# Designing a minibinder for the iron transporter FeoA

The target is the iron transporter FeoA from Thermotogota.

Target sequence: MMKLSEAPIGTTVEVTRLNLPPDVESKILSLGFVPGTRVEVVKEAPLGDPRVYRVMGKMVTLRKEEAEGIEVIPVESVVPLSLAKPGEIYEVVRFLGGGMFLMRMRNFGINIGTRVRVLSNFRGVSLKINGRIARLGHGMAGKILVRRIGR

Starting binder sequence: MVLERVVYEYELPEGKVTLTAEIIEREGADVPSVRLSVKLGDEVREEEFTMSLDDKRDPDFLRAMMLILLDD

Every structure and binding outcome here is a computational prediction, and none comes from an experiment.

## The binder's helices and fourth strand

Would Val34→Leu + Met65→Val hurt how the binder sticks to FeoA? Yes, it is predicted to hurt. In the starting design, our incumbent, Val34 sits in the third strand without a lasting target contact, while Met65 reaches from the second helix to the target's Thr61. The mutant cannot be placed reliably on FeoA. Valine may be too short to replace methionine, though the larger leucine could also disturb the binder's fold.

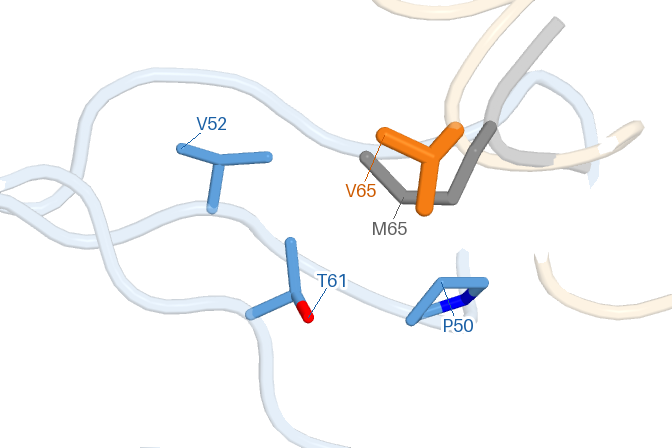
Met65→Val beside the target's Pro50, Val52 and Thr61, with the old side chain in gray, the new one in orange and target residues in blue. Each close-up shows one of several predicted models, with close polar atoms joined by dashes; only those that persist from model to model count as bonds in the text.

Is the Asp55→Glu + Asp71→Arg mutant a stronger or weaker binder than the incumbent? Weaker, by prediction. Asp55, in the binder's first helix, forms a salt bridge with the target's Arg63 but also lies near the target's negative Glu66. Asp71, in the second helix, has no regular partner. Glutamate keeps the potentially awkward charge and lengthens its reach, but with no dependable model of the complex, either mutation could be responsible.

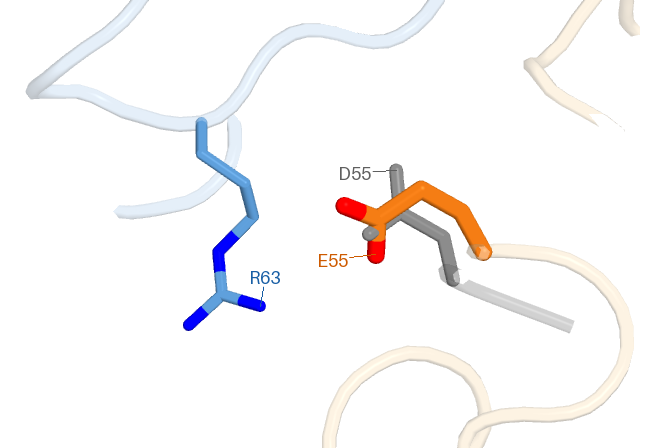
Asp55→Glu next to the target's Arg63.

Does Thr50→Val + Asp55→Asn make this a better binder? Yes, the prediction says it does. Binder position 50, in the fourth strand, keeps its backbone hydrogen bonds to the target's Met59 and Thr61, while its other contacts shift from the target's Leu31 and Val60 to Lys58. The binder's Val31 also loses touch with that leucine.

Asn55 rests against the target's Arg63 and replaces the salt bridge with a hydrogen bond. A neutral amide should ease repulsion from the target's Glu66, and valine suits a strand, so both may contribute. This mutant becomes the incumbent.

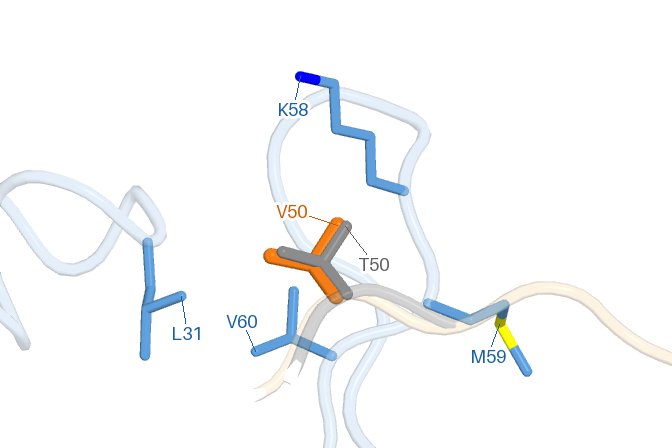
Thr50→Val among the target's Leu31, Lys58, Met59 and Val60.

## The binder's loops and neighboring strand

Would Asp58→Pro hurt binding? Yes, it is expected to. Asp58 lies in the loop between the binder's helices and supplies the remaining salt bridge to the target's Arg63. With proline there, no convincing bound arrangement emerges. Proline removes the charge and restricts the backbone, and either effect could explain the loss.

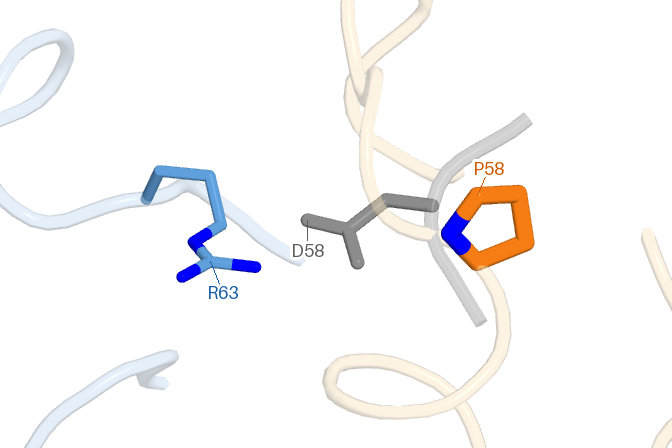
Asp58→Pro next to the target's Arg63.

Is Glu47→Asp + Ser52→His stronger or weaker than the incumbent? It is modelled as weaker. Glu47, in the binder's fourth strand, has a salt bridge to the target's Lys43, whereas the shorter aspartate only grazes the target's Met59. In the following loop, Ser52 just brushes the target's Glu66, while histidine leans on the target's Lys27 and Leu31 and hydrogen-bonds to its Ser30. Those additions may not make up for the lost salt bridge.

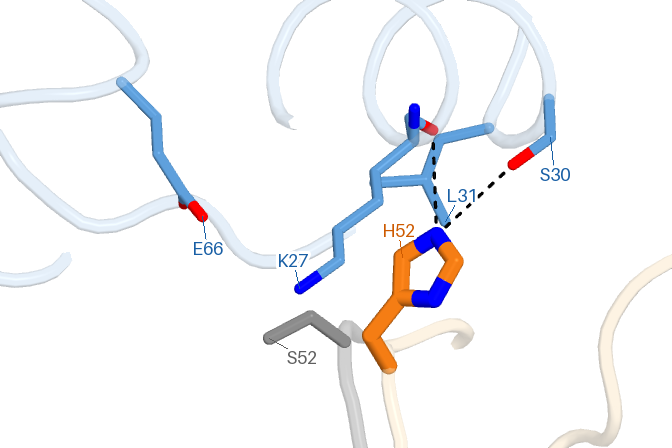
Ser52→His with the target's Lys27, Ser30, Leu31 and Glu66.

Does Asp30→Glu make a better binder? No, it is predicted to be about the same. The binder's Asp30 is in a loop with no sustained target contact, and glutamate only skims the target's Ser30. An unchanged charge at the fringe of the interface seems to matter little, and the incumbent stays.

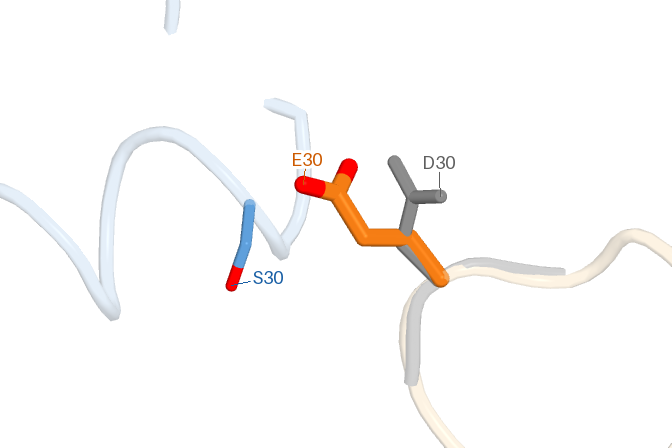
Asp30→Glu near the target's Ser30.

Would Phe49→Ala hurt binding? Yes, and the predicted loss is large. From the binder's fourth strand, Phe49 lays its ring against the target's Val52, Met59 and Thr61. Alanine leaves only a methyl group to cover that surface, and the model no longer settles on a bound position. Since this mutation stands alone, it is good evidence that the ring is an anchor.

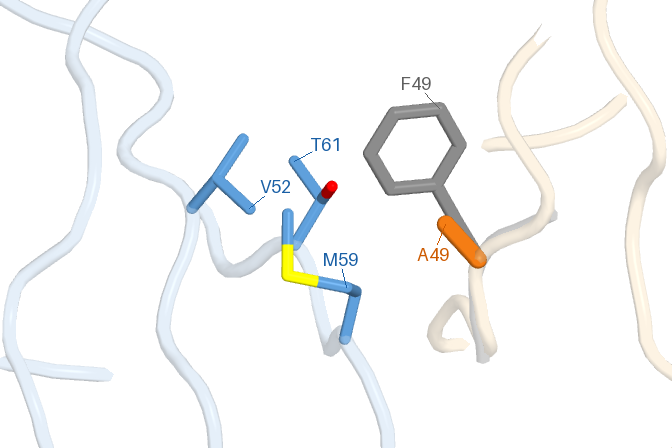
Phe49→Ala facing the target's Val52, Met59 and Thr61.

Is Met51→Leu + Ser52→Ile stronger or weaker than the incumbent? The prediction is weaker. Both binder loop residues make only glancing contacts, Met51 with the target's Leu31 and Thr61, and Ser52 with its Glu66. The mutant's placement is uncertain, and such light contacts do not explain why. Branched side chains might fit this loop poorly.

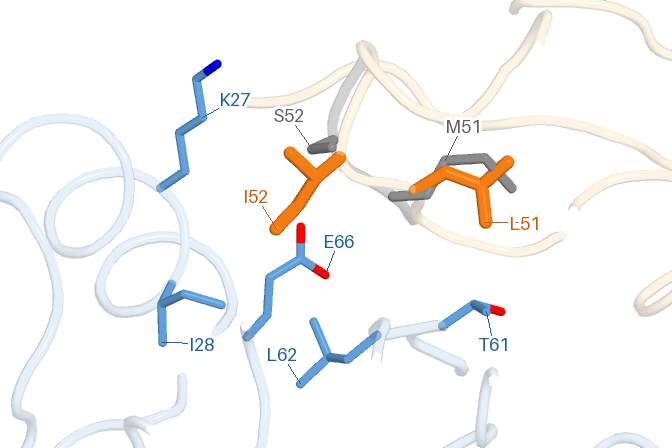
Met51→Leu + Ser52→Ile with the target's Lys27, Ile28, Thr61, Leu62 and Glu66.

## Around the target's Lys43, Pro46 and Pro50

Does Ala64→Gly + Leu67→Gln make a better binder? Yes, it is computed to bind better. Both sit in the binder's second helix. Ala64 rests on the target's Pro50, whereas glycine only brushes that proline and the target's Ala45. Gln67 keeps leucine's contact with the target's Pro46.

Elsewhere, the binder's Asn55 gains a hydrogen bond to the target's Glu66, and the binder's Phe61, already against the target's Pro50 and Arg63, now also meets its Thr61 and Leu62. The helix may be settling into a better fit, although neither mutation can take the credit alone. Both join the incumbent.

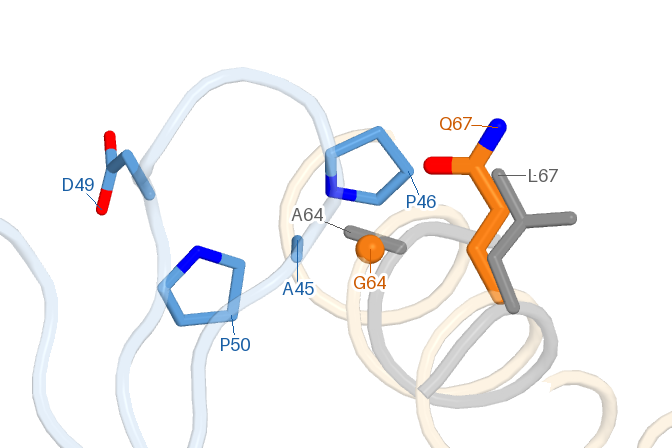
Ala64→Gly + Leu67→Gln beside the target's Ala45, Pro46, Asp49 and Pro50.

Would Glu47→Leu + Met51→Leu hurt binding? Yes, it is predicted to hurt badly. Leucine cannot reproduce the salt bridge from the binder's Glu47 to the target's Lys43, and Met51's light touch on the target's Leu31 and Thr61 may go too, as no trustworthy complex is found. The missing charge is a plausible cause, but Met51→Leu also appeared in an earlier losing mutant.

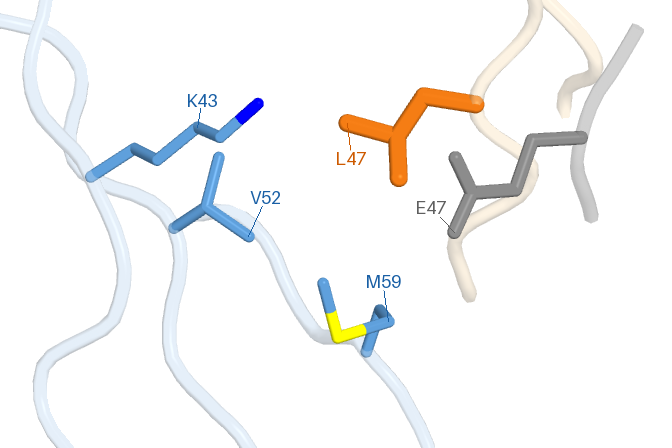
Glu47→Leu with the target's Lys43, Val52 and Met59.

Is Phe49→Arg + Met65→Val stronger or weaker than the incumbent? Much weaker, according to the model, which cannot position it with confidence. Arginine puts a positive charge where the binder's Phe49 covered the target's Val52, Met59 and Thr61, near the target's positive Lys43. Valine shortens the binder's Met65, which by now touches the target's Pro50 as well as Thr61. Losing the ring could be enough, given the alanine result.

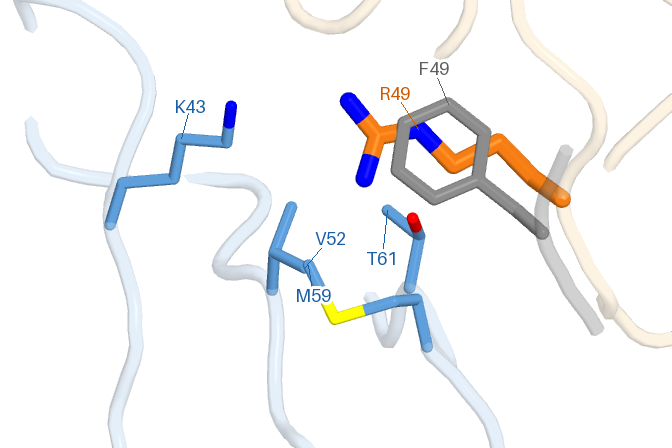
Phe49→Arg among the target's Lys43, Val52, Met59 and Thr61.

Does Glu47→Arg + Ile68→Ser make a better binder? No, it is predicted to be far worse, with no clear binding geometry. Arginine turns the partner of the target's Lys43 into a like charge. Ile68, in the binder's second helix, nestles against the target's Lys43, Glu44, Ala45 and Val52, and small, polar serine is unlikely to fill that space. Either change could be costly.

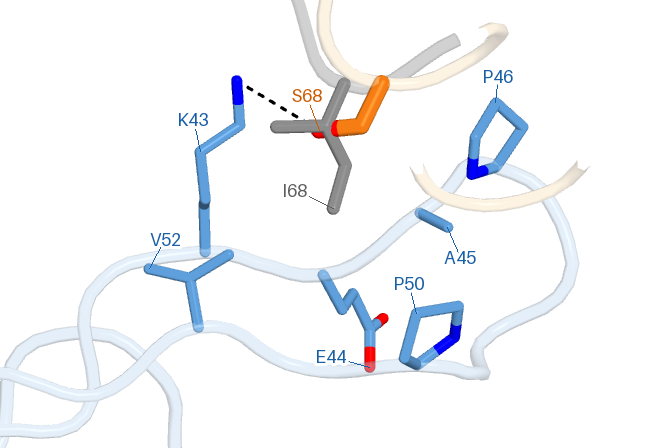
Ile68→Ser with the target's Lys43, Glu44, Ala45, Pro46, Pro50 and Val52.

## The rim and the paired strand

Would Val31→Ile + Glu48→Asp hurt binding? No, it likely has no real effect on predicted binding. The binder's loop residue Val31 currently touches the target's Ser30, and isoleucine extends that contact to the target's Leu31. At binder position 48, in the fourth strand, either acid only grazes the target's Met59. These conservative swaps appear tolerated, but they are not carried forward.

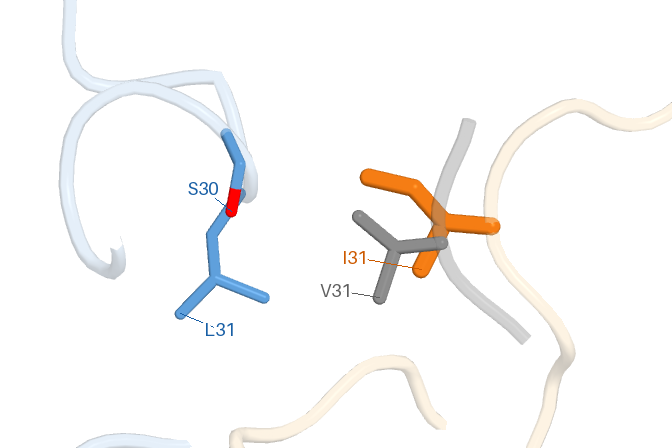
Val31→Ile beside the target's Ser30 and Leu31.

Is Leu69→Val + Asp71→Ile stronger or weaker than the incumbent? Stronger, by prediction. Near the end of the binder's second helix, position 69 makes no consistent target contact with either side chain. Asp71 had none either, but isoleucine lies against the target's Pro46, whose nonpolar ring suits it.

That contact is a plausible source of the gain, though the mutations are not tested apart. The design improves even as the binder's Val31 leaves the target's Ser30 and its Phe49 leaves the target's Met59. This is the new incumbent.

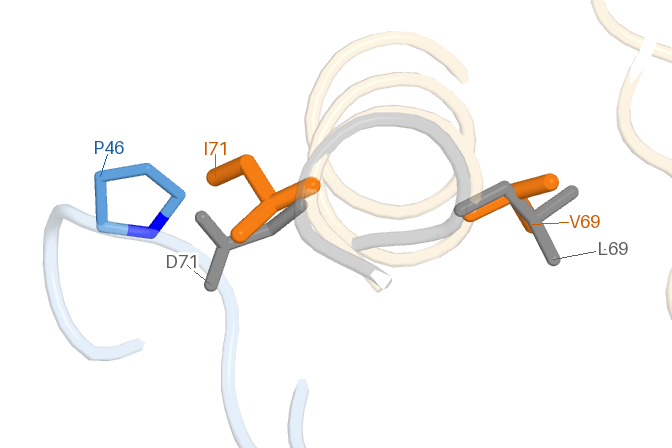
Asp71→Ile + Leu69→Val, shown with the target's Pro46.

Does Phe49→Tyr + Met51→Tyr make a better binder? No, the computed result is far worse. The binder's Tyr49 keeps phenylalanine's contact with the target's Val52, trades Thr61 for Met59 and hydrogen-bonds to Lys43. Tyr51 presses on the target's Thr61, which methionine only skimmed along with Leu31.

Meanwhile, the binder's Val50 loses a contact it had regained with the target's Val60, Asn55 loses its hydrogen bond to the target's Glu66, and Met65 comes away from the target's Pro50. The added bulk may push the binder out of its seat, outweighing the local gains.

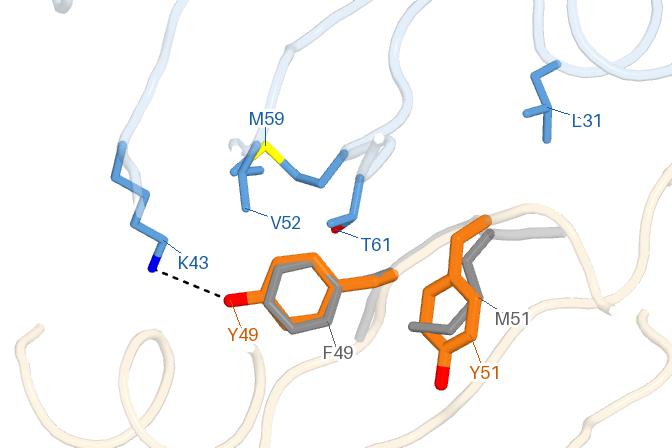
Phe49→Tyr + Met51→Tyr among the target's Leu31, Lys43, Val52, Met59 and Thr61.

## The binder's first helix

Would Lys56→Phe hurt binding? No, it is actually predicted to help a great deal. Neither lysine nor phenylalanine at this position in the binder's first helix holds a contact with FeoA, so the contacts do not explain the gain. Phenylalanine might steady the binder's own structure beside Asn55, but that is conjecture. The mutation is kept.

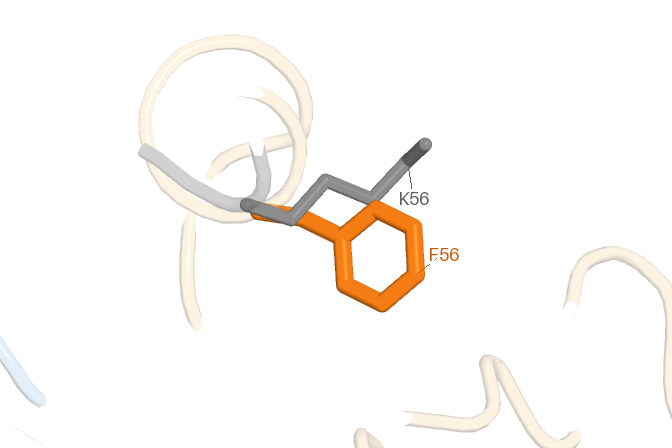
Lys56→Phe, with no target residue close enough to be drawn.

## What FeoA wants from a binder

The best design carries Thr50→Val + Asp55→Asn + Lys56→Phe + Ala64→Gly + Leu67→Gln + Leu69→Val + Asp71→Ile. It is predicted to bind far better than the starting design, with a confidently modelled interface.

Final binder sequence: MVLERVVYEYELPEGKVTLTAEIIEREGADVPSVRLSVKLGDEVREEEFVMSLDNFRDPDFLRGMMQIVLID

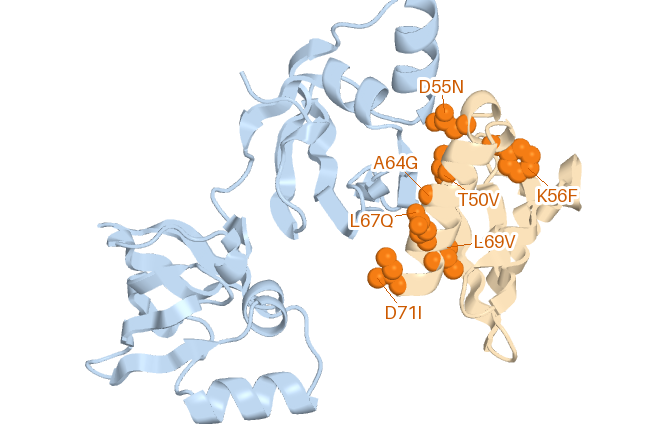
The final complex, with the target in pale blue, the binder in pale orange and side chains that differ from the start as orange spheres.

The predictions favor a binder strand that pairs with the target's Met59 and Thr61 through the backbone of Val50. Beside it, they favor phenylalanine at binder position 49, against the target's Val52 and Thr61, and glutamate at 47, long enough to reach the target's Lys43. Around the target's Arg63 and Glu66, the preferred binder arrangement is a neutral Asn55 with an acidic Asp58.

The binder's second helix does best with a largely hydrophobic face. Phe61 and Met65 cover the target's Pro50 and Thr61, Ile68 fits between the target's Lys43 and Val52, and Ile71 joins Gln67 at the target's Pro46. Gly64 is favored together with Gln67, and Phe56 helps without touching FeoA.

The predictions argue most directly against removing the ring at binder position 49 or putting proline at 58. Mutants that replace the binder's Glu47, Met51 or Ser52, or shrink Met65 or Ile68, also fare worse, although each carries another mutation that could share the blame. Extra local contacts are not favored for their own sake, especially when established ones are lost along the way.